# Fitting a minibinder to a helix-turn-helix protein

A site that mixes aromatic rings, small hydroxyl groups and positive charges poses an awkward chemical problem. A binder has to cover the greasy surfaces while giving partners to the polar groups that it cuts off from water. The target here, a helix-turn-helix DNA binding domain protein from Wphvirus, presented such a site to a 79-residue minibinder. All structures and binding effects described here came from computation, with nothing measured at the bench.

Target sequence: MKVERLEVYAMLALAKRVKSSMDVSKKHNWNCTVTKYSSVEVKDAYRYTGDEFKSISQFYAICYKLRDKGLIFLTVGNRYNKSWMSFRHEGIAIMKQYKNSSCN

Starting binder sequence: MSMKNFKILMKIMKKVDKKFGAEIQVIIKRKDGQDHIIINILVPKKNMKKIKKHMRKVAKKIKKKLKAKSVRVSFEIKN

Computed backbone of the complex, before any changes:
């Protein structure tokens, strides 16, 4: 499967957000198993992007592409509901190729 | 939701994943001190009837054991 540069950065942001939740749980002695099944808010993952994205709208556009490629789950909210994202199996497999630059 | 209950929920999801070849998204919303659990499942067509039957039982168990206000499960065919 061909994965574009911004799509990799979006998945890296998701991975960093998931890892951050795990690290916070460990710091507070919570036995938290934040797994591939647990969703994070799209806006929270966006905070883990660098300068690659000019706007959250651009980040959303890339998340839609990731969903269409079967790499993530994406539940898009509305004015009353937040948007959520999480990895699918193939998304995890691709991320293993690229590895998080901060945690490897 | 407590971390103990969260761990129980994730263990249950892992078993469903392995048993049915499913891909699972879990969303947990907390409102008015109560948990609302949404479980979205992609499952191969051959396992759709089996996983639907299994999840009726599992959803009741999740709601009771984790004291959730609601548990919703949706299914789509995994290509």
């Amino acid at each position: 499967m061909k994965v574009e540069r911004l799509e990799v950065y979006a998945m890296l942001a998701l991975a960093k957000r998931v890892k951050s939740s795990m690290d916070v749980s460990k710091k507070h002695n919570w036995n938290c198993t934040v797994t591939k099944y647990s969703s994070v808010e799209v806006k929270d993952a966006y905070r883990y992007t660098g300068d690659e994205f000019k706007s959250i709208s651009q980040f959303y556009a890339i998340c839609y592409k990731l969903r269409d490629k079967g790499l993530i789950f994406l539940t898009v909210g509305n004015r009353y509901n937040k948007s959520w994202m999480s990895f699918r199996h193939e998304g995890i497999a691709i991320m293993k190729q690229y590895k998080n630059s901060s945690c490897n | 939701m407590s971390m103990k209950n969260f761990k129980i929920l994730m263990k249950i999801m892992k078993k469903v994943d392995k048993k049915f070849g499913a891909e699972i998204q879990v969303i947990i919303k907390r409102k008015d001190g109560q948990d609302h659990i949404i479980i979205n499942i992609l499952v191969p067509k051959k396992n759709m009837k089996k996983i639907k039957k299994h999840m009726r039982k599992v959803a009741k168990k999740i709601k009771k054991k984790l004291k959730a206000k609601s548990v919703r499960v949706s299914f789509e065919i995994k290509n």

In the starting model, the binder's first helix laid F6, M10, M13 and D17 along the target's stretch from T33 to S38. Its first strand made backbone hydrogen bonds through V26 to the target's Y37 and S39, and extended side chains toward the target's F73, T75 and W84. Each variant was built on the best design so far and compared with it, and every mutation was in the binder.

## The first helix and first strand

The first variant combined F6H and M13W, and it came out far behind in the prediction. In the binder's first helix, F6 had rested against the target's T33 and S38, and M13 against the target's Y37. The variant could not be placed reliably, so its contacts were unknown. Histidine is more polar than phenylalanine and tryptophan much bulkier than methionine, and either change might have disturbed the fit.

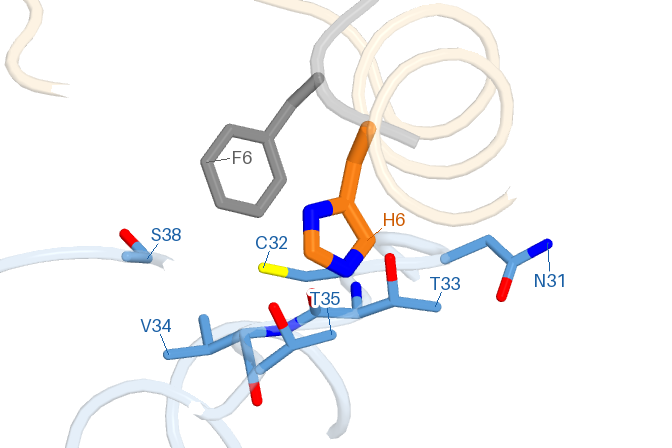
F6H is overlaid on the earlier design's pose near target residues N31 to T35 and S38, with the old side chain gray, the new one orange and the target's residues blue. Each close-up shows one of several predicted models, with close polar atoms joined by dashes; only those that persist from model to model count as bonds in the text.

Q25S, tried alone, had a large negative predicted effect. From the first strand, the glutamine had hydrogen-bonded to the target's S39 and T75 while lying against its F73. With serine, no dependable binding arrangement emerged. Serine can also form hydrogen bonds, but it was probably too short to span these partners or cover the ring.

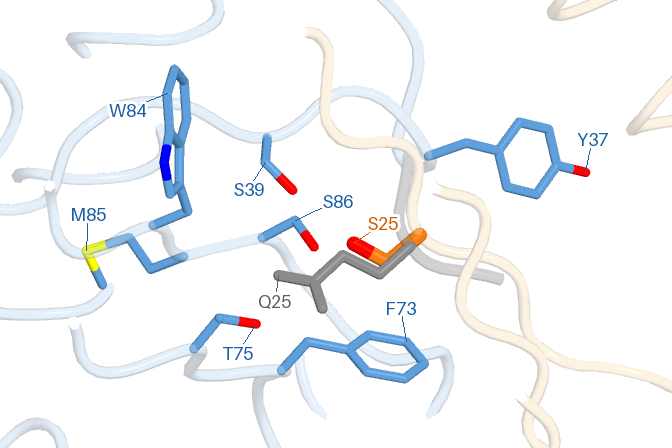
Q25S is shown in the earlier design's pose, with target residues including S39, F73 and T75.

R72T with K78L also fell far behind in the prediction. The binder's R72, in the third strand, had made no lasting contact with the target, and its loop residue K78 had only grazed the target's R88. Those contacts did not explain why the variant lacked a credible pose. Removing two positive charges might have affected the binder's own structure.

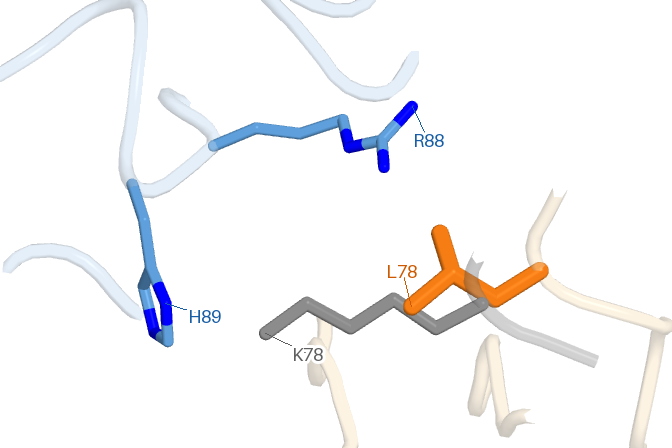
K78L is shown beside the target's R88 and H89.

I28Q came out about level in the prediction and was not kept. Although this position lay in the first strand, isoleucine and glutamine alike only brushed the target's W84. Elsewhere, the binder's F6 lost its contact with the target's S38. A side chain so marginal to the interface apparently could turn polar at little cost.

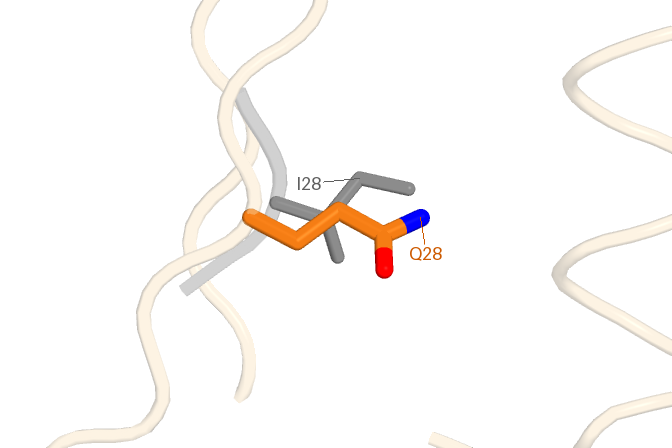
I28Q is shown with no target residue near enough to draw.

For F6S together with Q25W, the predicted effect was strongly negative, and no trustworthy complex was obtained. Serine removed the ring that had lain against the target's T33 and S38. Tryptophan put a large, rigid group where glutamine had bonded to the target's S39 and T75. The earlier Q25S result made position 25 a plausible cause, but this pair could not establish that.

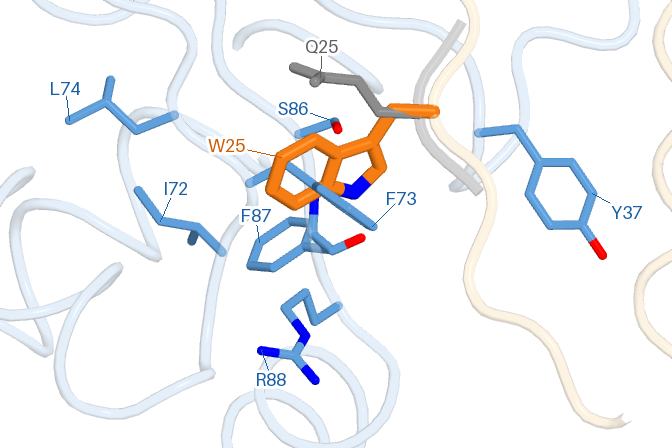
Q25W is superimposed on the earlier design's pose among target residues including Y37, F73, S86 and R88.

## The rim along the first helix

K14Y and D32G together came out ahead in the prediction, and both entered the best design so far. At helix position 14, tyrosine made only glancing contact with the target's Y37, as lysine had. Loop position 32 had no persistent target contact before or after. The contacts therefore left the gain unexplained. Glycine might have eased a turn in the binder, but neither mutation was tested alone.

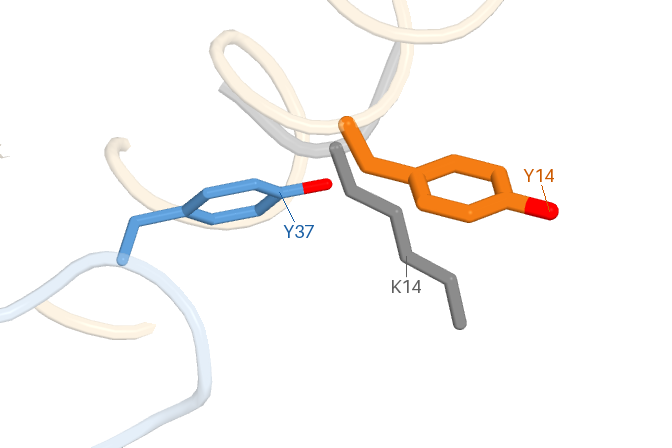
K14Y is shown next to the target's Y37.

Adding M3R and K78E had a negative predicted effect, and the pair was dropped. Near the start of the helix, M3 lay against the target's W30 at this stage, and arginine did the same. Glutamate at loop position 78 skimmed the target's R88, just as lysine had. An acid near arginine may look attractive, but no salt bridge appeared, and the contacts offered no clear reason for the loss.

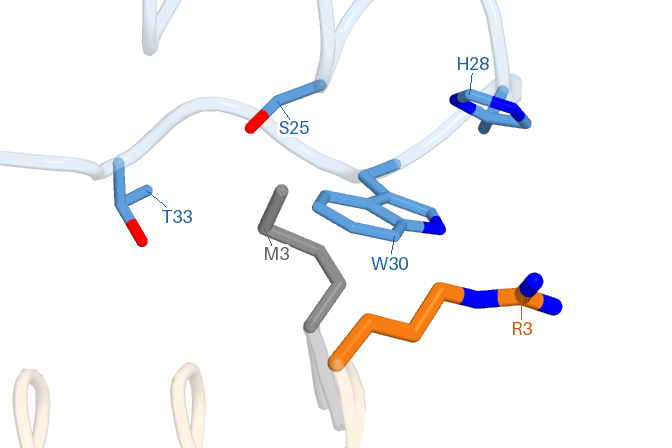
M3R is shown with the target's S25, H28, W30 and T33.

The variant carrying F6Q and I12K moved ahead in the prediction and became the best design so far. F6 had been leaning on the target's S38, whereas glutamine made no regular contact. Position 12, also in the helix, had no stable target contact in either form. Elsewhere, the binder's M10 gained contact with the target's S38, and its K18 came near the like charge of the target's K36. The helix may have settled differently, with neither mutation separately creditable. An aromatic ring at position 6 was evidently dispensable in this design.

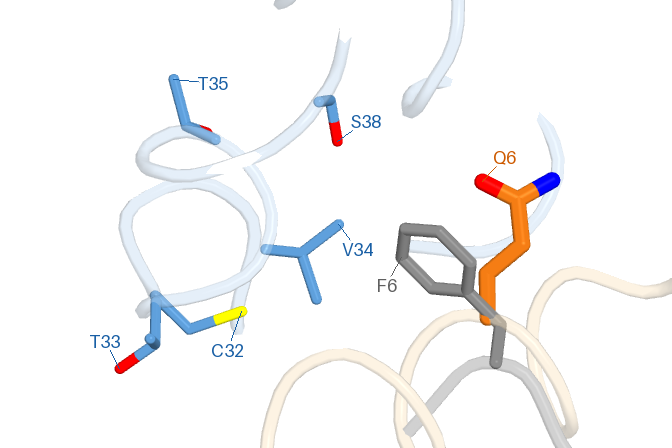
F6Q is shown alongside the target's C32 to T35 and S38.

## Around the target's Y37 and W84

M3Y paired with I27G landed far behind in the prediction. The binder's M3 had by now been resting on the target's M22, while I27 in the first strand had covered the target's T75 and W84. The variant found no convincing placement. Glycine removes that nonpolar cover and tends to destabilize strands, which could explain the loss, although the tyrosine might also have contributed.

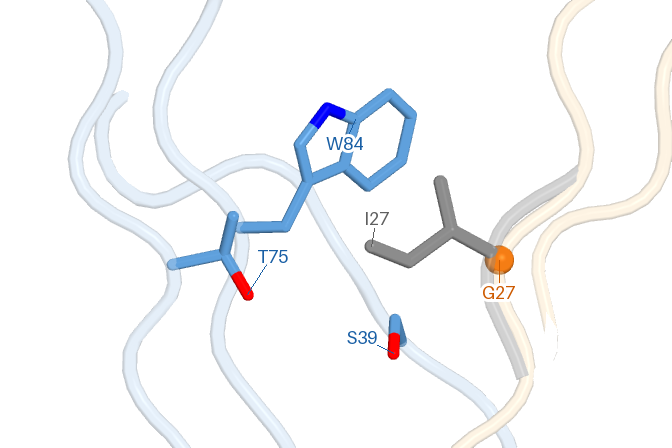
I27G is laid onto the earlier design's pose beside the target's S39, T75 and W84.

The predicted effect of M10E with I24S was large and negative. The helix residue M10 had nestled against the target's V34, Y37 and S38, and the strand residue I24 had met that same Y37. No reliable pose remained after the change. A charged glutamate and a small polar serine were probably poor replacements for the hydrophobic surface around the tyrosine ring, though their shares could not be separated.

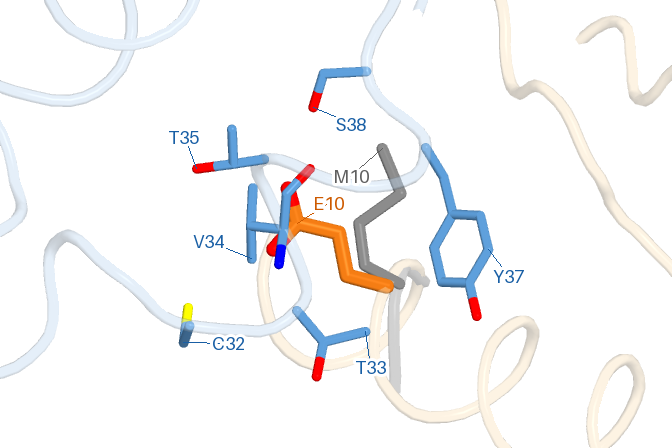
M10E is shown in the earlier design's pose, with target residues including V34, Y37 and S38.

I77V was essentially neutral in the prediction, so isoleucine stayed. Neither side chain at this third-strand position kept up contact with the target. Both are hydrophobic and branched close to the backbone, so the strand presumably accommodated either.

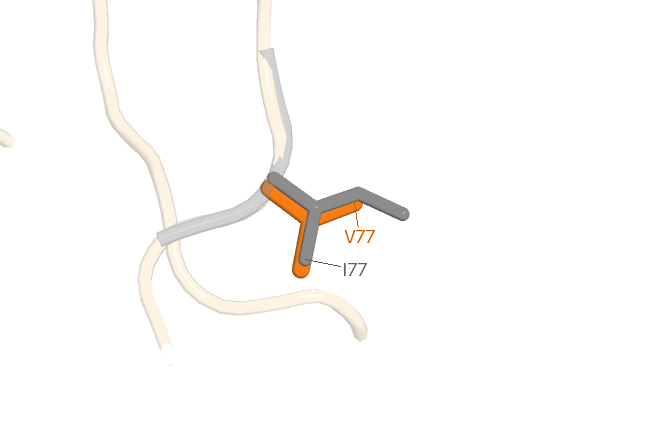
I77V is shown without target residues, as none lay close enough.

Combining M13L and I27F put the variant far behind in the prediction. M13 had touched the target's Y37 and I27 its T75 and W84, but the replacements could not be located with confidence. Both mutations preserved hydrophobic character while changing shape, since leucine branches where methionine is slender and phenylalanine is larger and flatter than isoleucine. This suggested that greasiness alone was insufficient at one or both positions.

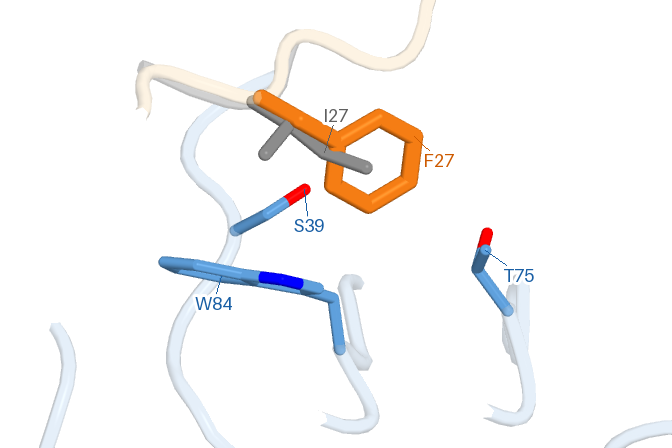
I27F is overlaid on the earlier design's pose near the target's S39, T75 and W84.

M13W returned, this time with A22K, and the predicted effect was again strongly negative. M13 had lain against the target's Y37, while the loop residue A22 had just reached the target's H89. The variant gave no well-defined complex. Every variant altering M13 had fared badly, hinting that methionine's flexible chain suited this spot, but each had also carried a second mutation.

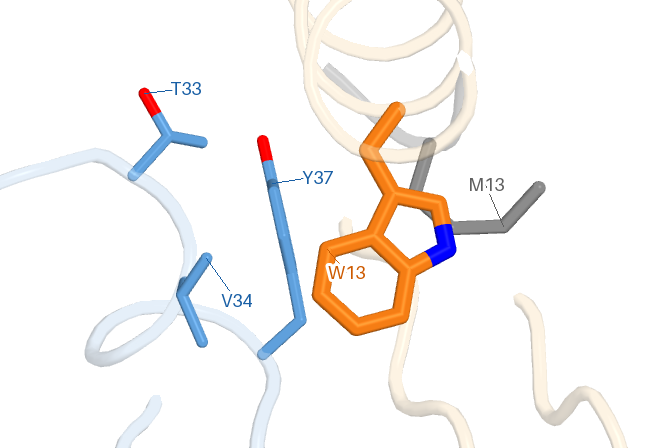
M13W is placed in the earlier design's pose with the target's T33, V34 and Y37.

With M3I and D17Y, the design came out well behind in the prediction, by a large margin and without a dependable pose. The helix residue D17 had formed a salt bridge with the target's K36, hydrogen-bonded to its Y37 and H89, and pressed against Y37 as well. Tyrosine lacks both the charge and the compact shape of aspartate, so losing this network was a likely cause. A cost from replacing M3, which had contacted the target's M22, could not be excluded.

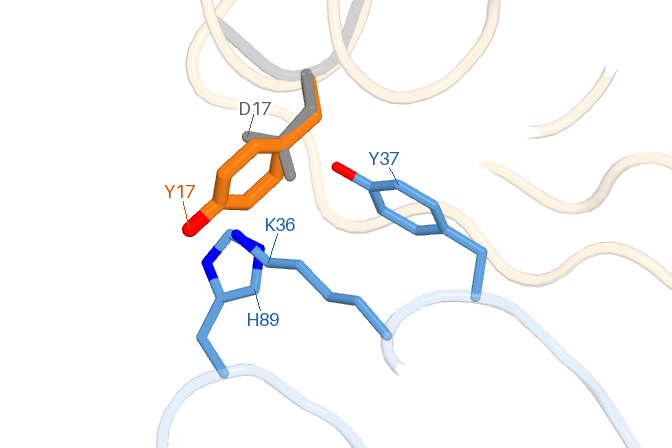
D17Y is superimposed on the earlier design's pose beside the target's K36, Y37 and H89.

## The interface edges and the binder's sheet

Q6K, a single mutation, had a positive predicted effect and was carried into the best design so far. Glutamine at this helix position had made no sustained target contact, whereas lysine lightly touched the target's S21 and V34. Its longer, flexible chain might have reached the surface while leaving the charge in water. No salt bridge appeared, so the gain belonged to this mutation but its mechanism remained uncertain.

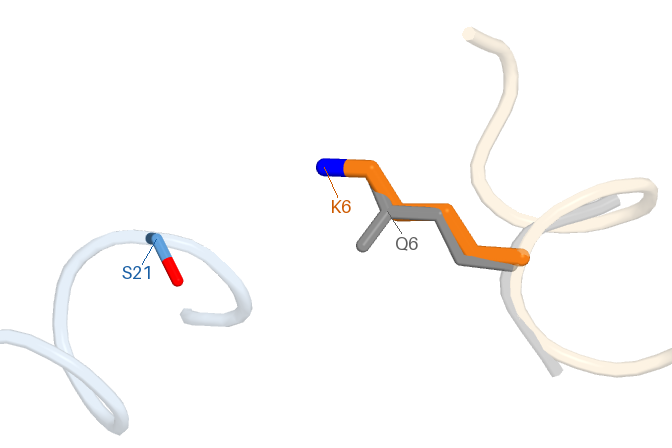
Q6K is shown near the target's S21.

A22L came out behind in the prediction and was not retained. Like alanine, leucine in this loop made only faint contact with the target's H89. Farther away, the binder's M3 gained contact with the target's D23 and its K6 with the target's M22, while its K18 was no longer close to the target's K36. These seemingly helpful shifts did not account for the loss. The loop may simply have suited a small residue, which would also fit the variant containing A22K.

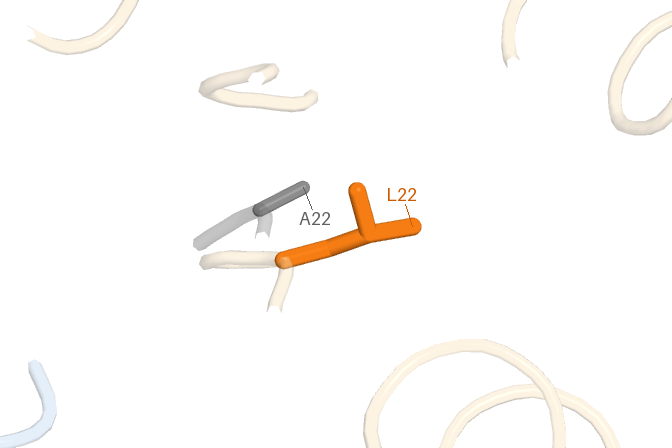
A22L is shown with no target residue within drawing range.

V26L with L42P had a large negative predicted effect, leaving the binder's placement unresolved. V26 had made the backbone hydrogen bonds to the target's Y37 and S39 and had sat against Y37. L42, in the second strand, had covered the target's F73 and R88. Leucine can make the same backbone bonds as valine but might have crowded the site, while proline lacks a backbone amide hydrogen and commonly disrupts sheets. Either could have been responsible.

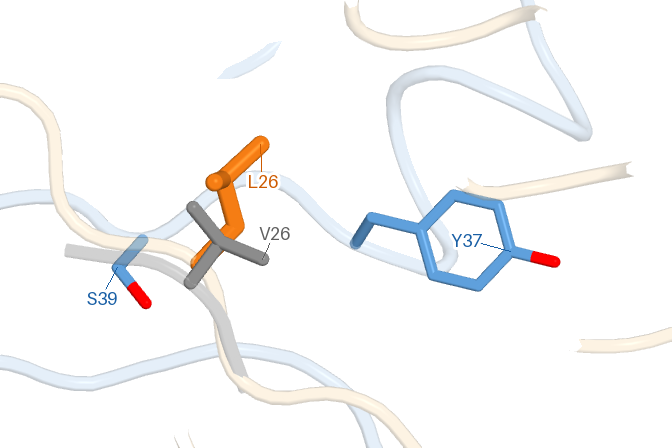
V26L is shown with the target's Y37 and S39.

## The interface as a whole

The best design overall was the variant that introduced Q6K. Relative to the start it carried F6K, I12K, K14Y and D32G, and it came out far ahead in the prediction, with a confidently modelled interface.

Final binder sequence: MSMKNKKILMKKMYKVDKKFGAEIQVIIKRKGGQDHIIINILVPKKNMKKIKKHMRKVAKKIKKKLKAKSVRVSFEIKN

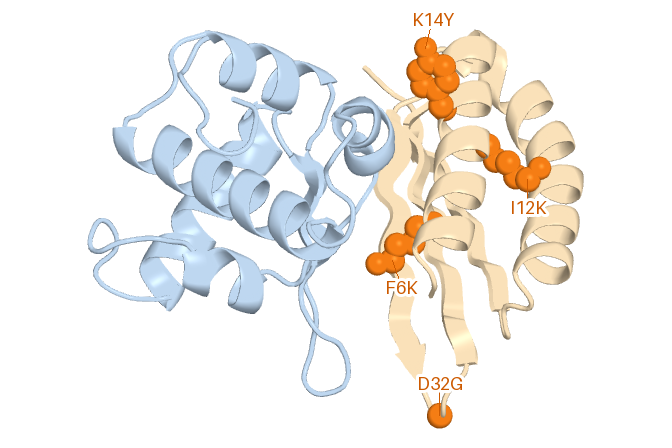
The whole final complex is shown with the target pale blue, the binder pale orange and the side chains that differ from the start as orange spheres.

The predictions favored a binder that surrounded the target's Y37 with the aliphatic side chains of M10, M13, I24 and V26, and paired its backbone with the target through V26. The binder's I27 and L42 extended this nonpolar cover to the target's W84 and F73, respectively. Polar groups had matching partners: the binder's D17 met the target's K36, Y37 and H89, and its E23, never varied, formed a salt bridge with the target's R88. The binder's Q25 reached the target's S39, T75 and S86, and was the only central residue whose importance was isolated by a single mutation.

The predicted gains came from the periphery, with lysine favored over glutamine at binder position 6. The predictions disfavored shortening Q25 or enlarging A22. On the weaker evidence of paired mutations, they also argued against reshaping the central hydrophobic residues or making them polar, removing the acid at position 17, and putting glycine or proline into the strands that faced the target.